User: The target is a DUF4402 domain-containing protein from Candidatus Aminicenantes, possibly just one domain of it, and the binder is a nanobody.

Target sequence: MIRLFWLWSSILITSSLMLTAGGTPQHWSITISVYPTAITFPPADPDLEPVVAANSSVRVQITTSPPNRRWELLIRAEGNLVSAGGQVISISNISWTAAPQPPFRDGVLAAGQNLVLATGGRGKLTGEVFFSFQNSWSYVAGEYTQIITFTASLL

Starting nanobody: QVQLVESGGGSVQAGGSLRLSCAASGNTYRVKVMGWFRQGPGKEREGVASIYLIADKGYYTDSVKGRFTISQDNAKNTIYLQMNSLKPEDTAMYFCAGKVLTGGNFFDPGYYDYWGRGTQVTVSS

Folding the sequences together gives this model.
Amino acid sequence: MIRLFWLWSSILITSSLMLTAGGTPQHWSITISVYPTAITFPPADPDLEPVVAANSSVRVQITTSPPNRRWELLIRAEGNLVSAGGQVISISNISWTAAPQPPFRDGVLAAGQNLVLATGGRGKLTGEVFFSFQNSWSYVAGEYTQIITFTASLL
Amino acid sequence: QVQLVESGGGSVQAGGSLRLSCAASGNTYRVKVMGWFRQGPGKEREGVASIYLIADKGYYTDSVKGRFTISQDNAKNTIYLQMNSLKPEDTAMYFCAGKVLTGGNFFDPGYYDYWGRGTQVTVSS
């Protein structure tokens, strides 16, 4: 018996800035750079590779002006993993680890919930986020996708 | 650099229980998966149980399912292996291992980055 289970998961990564009119001084700014903008979890046998690493880490850079401003970086999954055929895998099967710690934190995604990825207050910061997918024989084969949004804001 | 130190090994009669501990120190945030391996006399090192730390989820080889339980105390950077219903075939040197990246086979020693020195478990008839 050949047990081949082909499940492709792709995450599209977007970034946004939380800008509030009148909420921060005119001269304060924050920028975020997130690369790559897409990652995939390659197919794997759940018996041999129960937790699948994404094909790439995600590099995150935050720069503030002035460079000592306090900031918060949030991560949100826009929903669960969904296939073209309407199959759903809970996004809670995707977790991340991040470096350096501090200021980054590890976590588990939750649909539609902003979670804290990092907080900081010193200059330019570069971090690296590693996503993992908990695989299972219970999933229907197919290509599953979701959007993850990084949001940076001044505090 | 991560250091792993096992403890809790010893001798027991068949049917008995032991609890192994593995304390991690150093840059422990780098370790994402920890596991227990064992090596009997004249045998290759084989996987026993692994834990994906952030999800607190354990994985077991068929030979120990239902008898062994892997767990963690995150505050102490320590994992445990509760071994119940021990059999003479469980006699081995037990090693703790740590893995920086997820991916790969949790029971393939080649995917692990850090190793302890081991603790002996002997199960007599």
């Amino acid at each position: 018996m050949i047990r081949l289970f082909w499940l492709w998961s792709s995450i599209l990564i977007t970034s946004s800035l939380m800008l509030t009119a009148g909420g921060t001084p005119q001269h304060w700014s924050i920028t975020i750079s997130v690369y790559p903008t897409a990652i995939t979890f390659p197919p794997a046998d759940p018996d041999l590779e129960p937790v699948v690493a994404a094909n790439s880490s995600v590099r995150v850079q935050i720069t503030t002006s002035p460079p000592n401003r306090r900031w918060e970086l949030l991560i949100r999954a826009e929903g669960n993993l969904v296939s073209a055929g309407g199959q759903v895998i809970s996004i809670s099967n995707i977790s991340w680890t991040a470096a350096p710690q501090p200021p980054f934190r590890d976590g588990v995604l939750a649909a539609g919930q902003n979670l804290v990825l990092a907080t900081g207050g010193r200059g330019k910061l570069t971090g690296e986020v590693f996503f993992s997918f908990q695989n299972s024989w219970s999933y229907v084969a197919g290509e599953y996708t979701q959007i993850i949004t990084f949001t940076a804001s001044l505090l | 650099q991560v250091q792993l130190v096992e403890s809790g090994g010893g001798s027991v009669q068949a049917g008995g229980s032991l609890r192994l501990s593995c304390a991690a120190s150093g840059n422990t945030y780098r370790v994402k998966v920890m596991g227990w391996f064992r090596q009997g006399p004249g045998k290759e090192r084989e996987g026993v149980a692994s834990i994906y730390l952030i999800a607190d989820k354990g994985y077991y080889t068929d030979s120990v399912k239902g008898r062994f339980t892997i767990s963690q105390d995150n505050a102490k950077n320590t994992i445990y292996l509760q071994m119940n219903s021990l059999k003479p075939e469980d006699t081995a040197m037990y090693f703790c291992a740590g893995k920086v990246l997820t991916g790969g086979n949790f029971f393939d020693p080649g995917y692990y980055d850090y190793w302890g020195r081991g603790t002996q478990v002997t199960v007599s008839s």

Where is the site?

Model: It spans the target's loop-to-strand stretch from Asp47 to Ala53, helical Ser92 and Asn93, strand residues Ser95 to Thr97, Ser132 and Gln134, and the loop from Asp106 to Val108. Numbering is sequential along each chain, with no antibody scheme. Every structure and outcome here comes from prediction, and no binding has been measured.

User: What happens with I54H in the nanobody?

Model: It is predicted to weaken binding greatly. Ile54, in CDR2, rests against the target's Asp106 and Gly107, and with histidine the nanobody cannot be placed reliably. A flat, polar ring may be a poor substitute for a branched hydrocarbon here. The starting nanobody remains the working design.

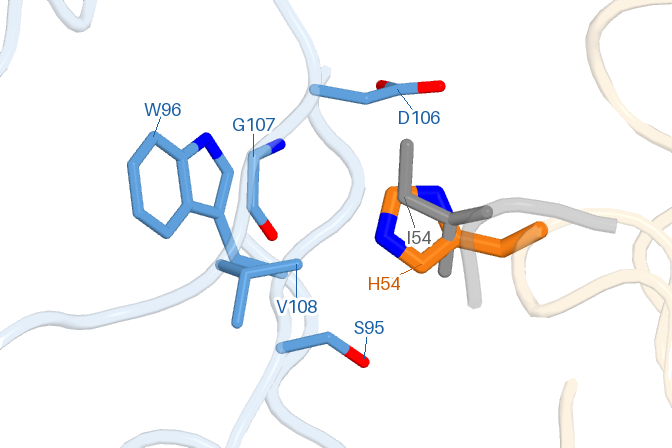
I54H is shown near the target's Asp106 and Gly107, with the old side chain gray, the new one orange and target residues blue. These views use one predicted model apiece and draw its polar contacts as dashes; some don't hold up in repeat predictions, and the text doesn't count them.

User: What about G104S with F106L?

Model: The predicted effect is strongly negative. In CDR3, Gly104 hydrogen-bonds through its backbone to the target's Glu49, while Phe106 lies against the target's Pro50 and Val51. The variant has no dependable binding position. Serine could restrict the loop and leucine removes an aromatic face, but this step cannot separate the two.

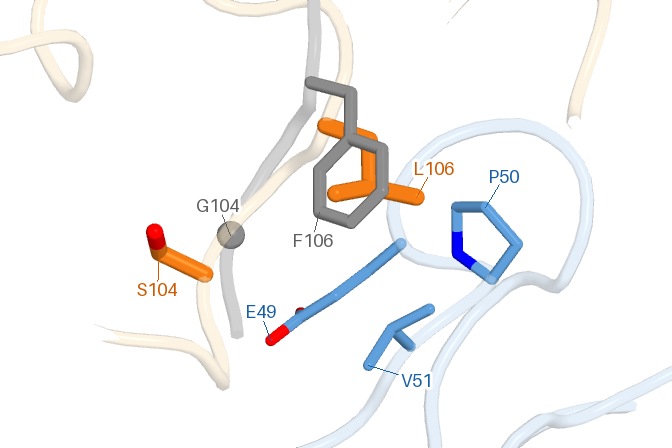
G104S and F106L appear beside the target's Glu49, Pro50 and Val51.

User: How does Y52M fare?

Model: It is predicted to be very harmful. Tyr52, in CDR2, touches the target's Val51, Ser95 and Gln134 and hydrogen-bonds to Ser95. Methionine has neither ring nor hydroxyl, which may be why the modelled complex becomes uncertain.

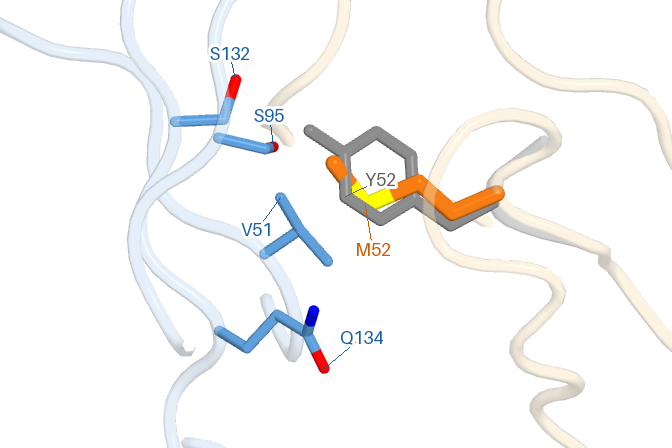
Y52M is drawn with the target's Val51, Ser95, Ser132 and Gln134.

User: And Y52V?

Model: Valine is also predicted to weaken binding sharply, leaving no trustworthy arrangement. It is probably too short to fill tyrosine's space and cannot replace the hydrogen bond to the target's Ser95. Tyr52 stays.

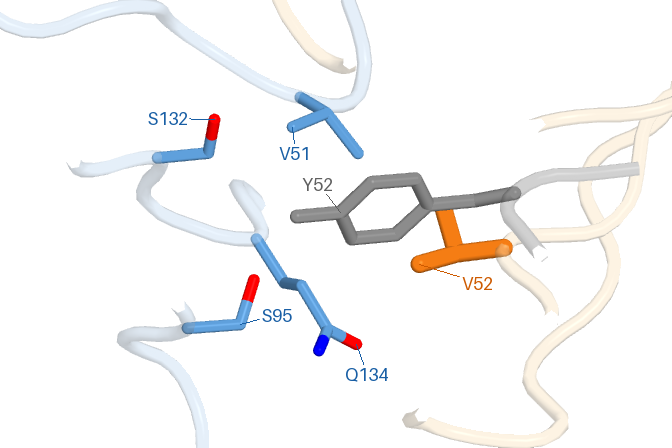
Y52V appears among the target's Val51, Ser95, Ser132 and Gln134.

User: What does K57S do?

Model: This change is predicted to strengthen binding. Lys57, in CDR2, only grazes the target's Gln134, whereas serine hydrogen-bonds to it. A short side chain seems to put its polar group at a suitable distance from the glutamine amide, with less flexibility to give up. The working design now carries K57S.

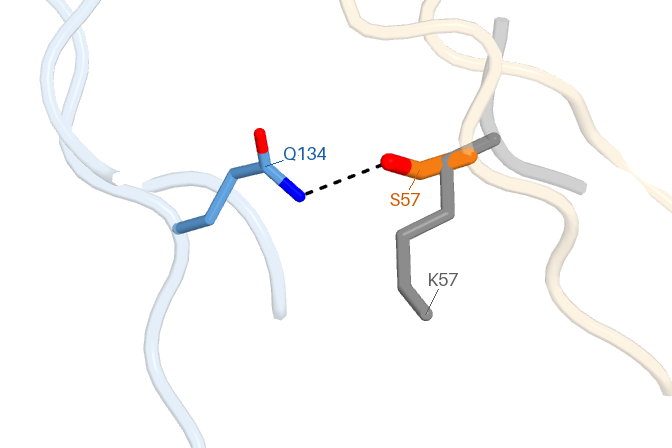
K57S is shown next to the target's Gln134.

User: What comes of adding A55V?

Model: It is predicted to be harmless, with no real gain. Ala55, in CDR2, scarcely reaches the target's Gln134, and valine makes fuller contact. Meanwhile the nanobody's Ile54 gains contact with the target's Thr97 and loses it with Gly107. Extra hydrocarbon against a polar residue apparently adds little, and the change is not kept.

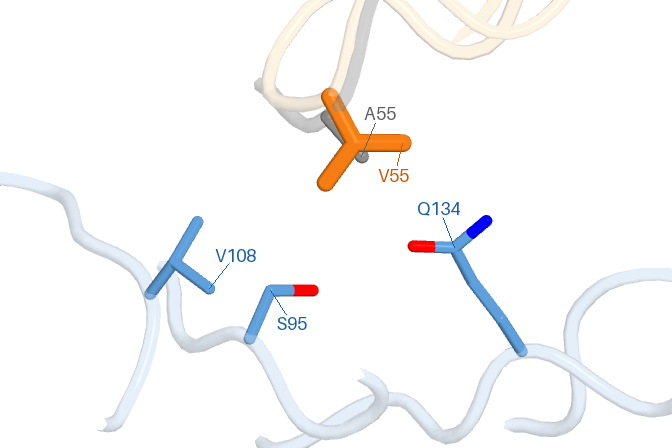
A55V is drawn with the target's Ser95, Val108 and Gln134.

User: What about F106T?

Model: A large weakening of binding is predicted. Phe106 covers the target's nonpolar Pro50 and Val51, and with threonine no convincing complex forms. A small, polar side chain probably cannot cover that patch. Made alone, this change shows that the position matters in its own right.

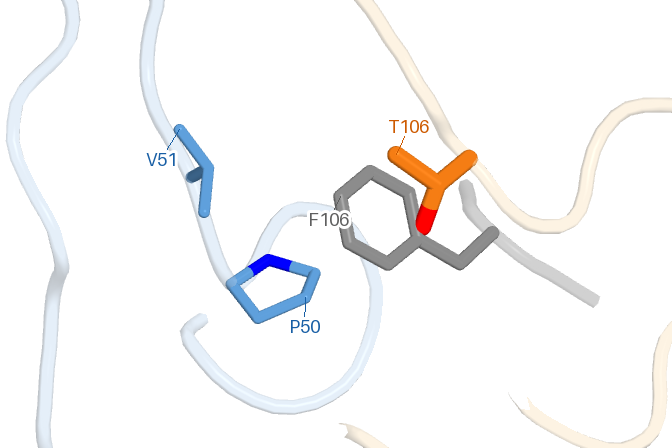
F106T appears beside the target's Pro50 and Val51.

User: And Y52W together with F106M?

Model: Together they are predicted to be very harmful, and the nanobody's placement becomes unclear. In the working design, Tyr52 touches the target's Ser132 as well as its earlier partners. Tryptophan is bulkier and lacks the hydroxyl, while methionine removes the ring from the target's Pro50 and Val51. Either change, or both, could be responsible.

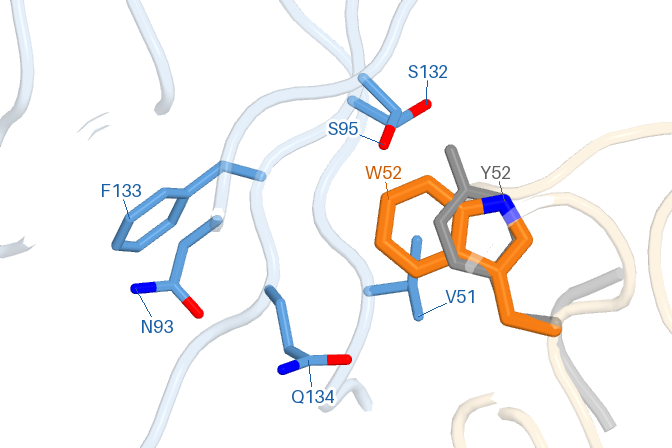
Y52W is shown among the target's Val51, Asn93, Ser95, Ser132 and Gln134.

User: How does Y52R turn out?

Model: Its predicted effect is strongly negative, with no reliable fit. Arginine can donate hydrogen bonds, but it brings a flexible, charged chain to the uncharged surface around the target's Val51 and Ser95. Hydrogen-bonding ability without tyrosine's shape seems insufficient.

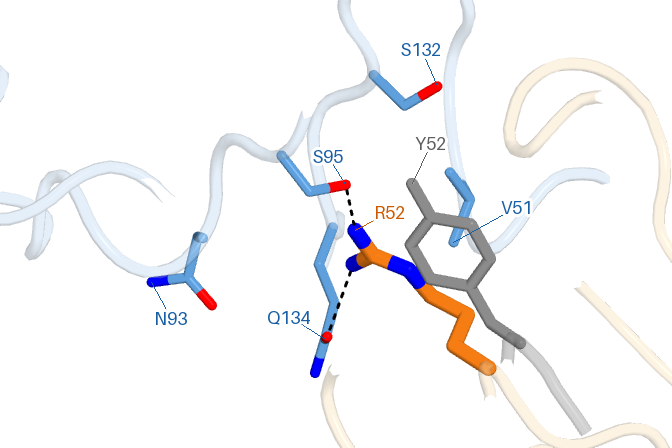
Y52R is drawn near the target's Val51, Ser95, Ser132 and Gln134.

User: What about Y29F with Y52D?

Model: This pair is predicted to weaken binding severely. Tyr29, in CDR1, touches the target's Gln101, and phenylalanine keeps its ring. Aspartate swaps the ring of Tyr52 for a short, charged group, and the variant has no well-defined placement. The earlier steps make Y52D the likelier cause, though Y29F is untested alone. The working design still carries only K57S.

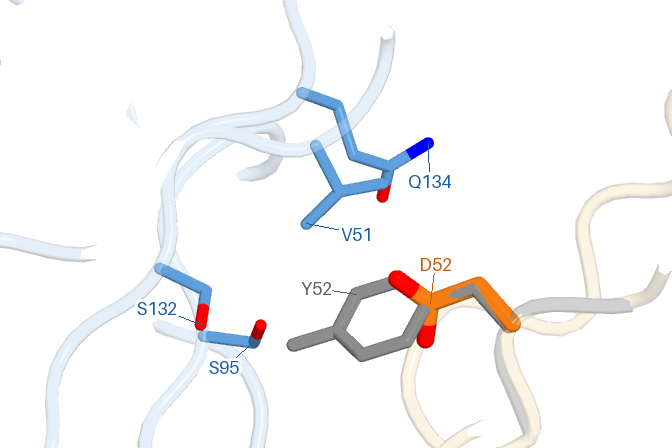
Y52D is shown with the target's Val51, Ser95, Ser132 and Gln134, with the variant laid onto the earlier design's pose.

User: What happens with A55R and Y59S?

Model: The pair is predicted to be helpful. Where Ala55 only brushes the target's Gln134, arginine lies along the target's Asn93, Ser95 and Gln134, hydrogen-bonding to Gln134 and the backbone of Ser92. Its length and polar tip plausibly offer what valine cannot. Ser59, in CDR2, keeps tyrosine's contact with the target's Pro50 but gives up Val51.

Elsewhere, the nanobody's Phe106 gains a backbone hydrogen bond with the target's Leu48, while its Tyr52 loses contact with Gln134 and its Thr102 no longer nestles against Val51 and Ser132. Neither change can take sole credit, and both join the working design.

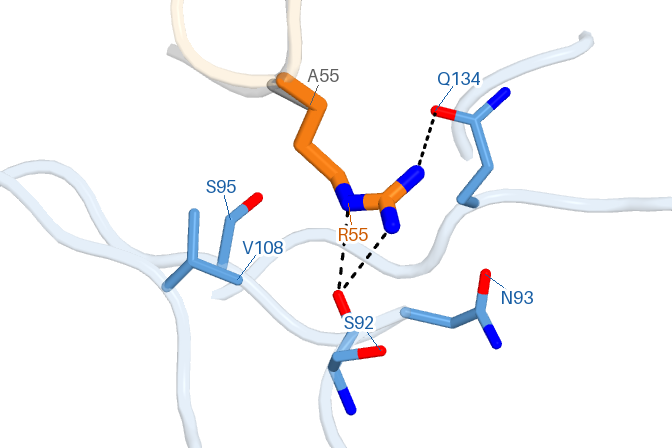
A55R is drawn with the target's Ser92, Asn93, Ser95 and Gln134.

User: And S57F?

Model: Here the predicted effect is negative. Phenylalanine touches the target's Gln134 but cannot make serine's hydrogen bond. The nanobody's Ser59 also loses the target's Pro50, although its Ile54 picks up Val108. As with lysine, a larger side chain seems less useful than a well-placed hydroxyl, so Ser57 stays.

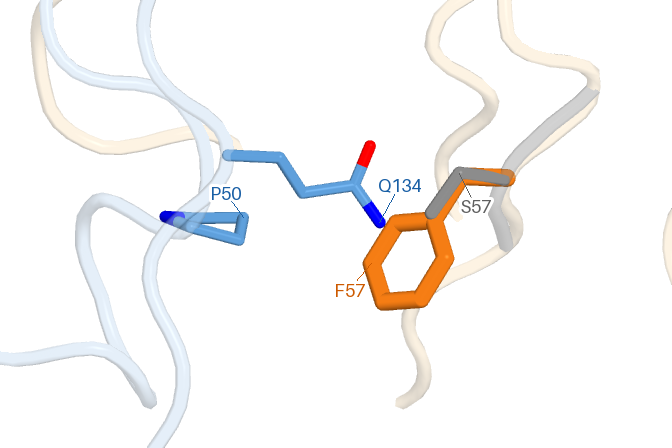
S57F appears with the target's Pro50 and Gln134.

User: What does F106Y do?

Model: It is predicted to strengthen binding greatly. Tyrosine keeps the contacts with the target's Pro50 and Val51 and the backbone bond with Leu48. It adds contact with Glu49 and a hydrogen bond to the backbone of Val51. Nearby in CDR3, Thr102 settles back against the target's Val51 and Ser132, and Gly103 recovers a backbone bond with Val51. The ring probably preserves the nonpolar fit while the hydroxyl anchors the loop. F106Y enters the working design.

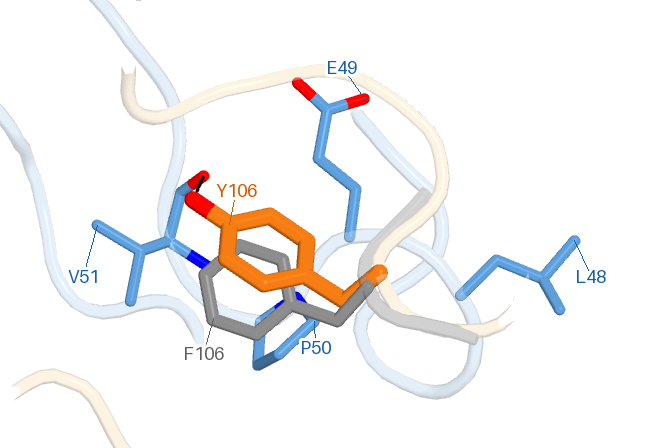
F106Y is shown beside the target's Leu48, Glu49, Pro50 and Val51.

User: How about I54L?

Model: Predicted binding is essentially unchanged. Leucine rests against the target's Asp106 just as isoleucine does, suggesting that a similar hydrocarbon serves equally well. The working design keeps Ile54.

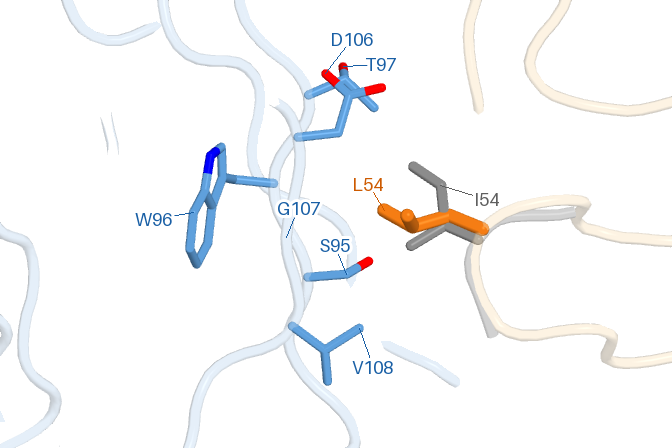
I54L is drawn near the target's Thr97, Asp106, Gly107 and Val108.

User: And F107S?

Model: That change is predicted to be harmful. Phe107, in CDR3, only skims the target's Asp47 and Leu48, and serine makes no lasting contact. The nanobody's Gly103 and Tyr106 both lose their hydrogen bonds to the backbone of the target's Val51, and Tyr106 loses contact with Glu49. Phe107 may therefore support the loop's shape, and it stays.

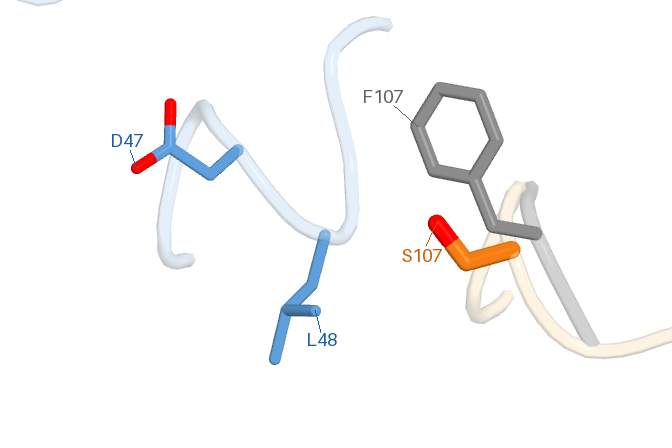
F107S appears near the target's Asp47 and Leu48.

User: What about I54R?

Model: Binding is predicted to weaken drastically. Ile54 touches the target's Asp106, so a salt bridge might seem possible, yet with arginine no credible complex emerges. The nanobody's Lys32 already pairs with that aspartate. Together with histidine and leucine, this suggests that the position needs a compact, nonpolar side chain.

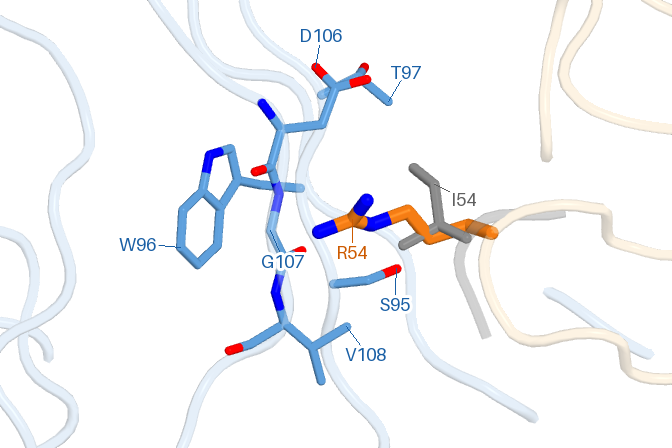
I54R is shown near the target's Thr97, Asp106, Gly107 and Val108.

User: Which design is best overall?

Model: It is the working design with A55R, K57S, Y59S and F106Y, which has a confidently modelled interface and is predicted to bind far better than the starting nanobody.

Final sequence: QVQLVESGGGSVQAGGSLRLSCAASGNTYRVKVMGWFRQGPGKEREGVASIYLIRDSGSYTDSVKGRFTISQDNAKNTIYLQMNSLKPEDTAMYFCAGKVLTGGNYFDPGYYDYWGRGTQVTVSS

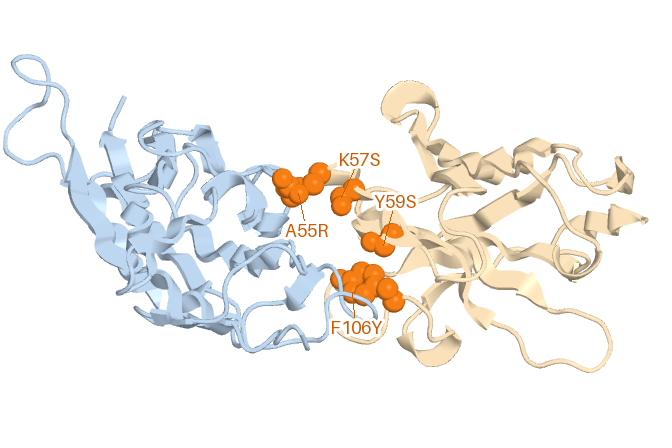
The whole final complex has the target in pale blue, the nanobody in pale orange and the side chains that differ from the start as orange spheres.

User: So what does this target want from a binder?

Model: The predictions favor aromatic rings that also hydrogen-bond: the nanobody's Tyr52 at the target's Val51 and Ser95, and its Tyr106 along Glu49 to Val51. CDR3 also holds the target's Leu48 to Val51 through backbone bonds from Gly103, Gly104 and Tyr106, apparently with support from Phe107, while its Thr102 bonds to the target's Ser132.

Around the target's Gln134, they favor polar partners of suitable length: serine at nanobody position 57 and arginine at 55, the latter tested only alongside Ser59. At the target's Asp106, the modelled interface pairs Lys32 for charge with isoleucine or leucine at 54 for fit.

They argue against replacing Tyr52, removing the ring at nanobody position 106 or 107, and putting histidine or arginine at 54 or phenylalanine at 57.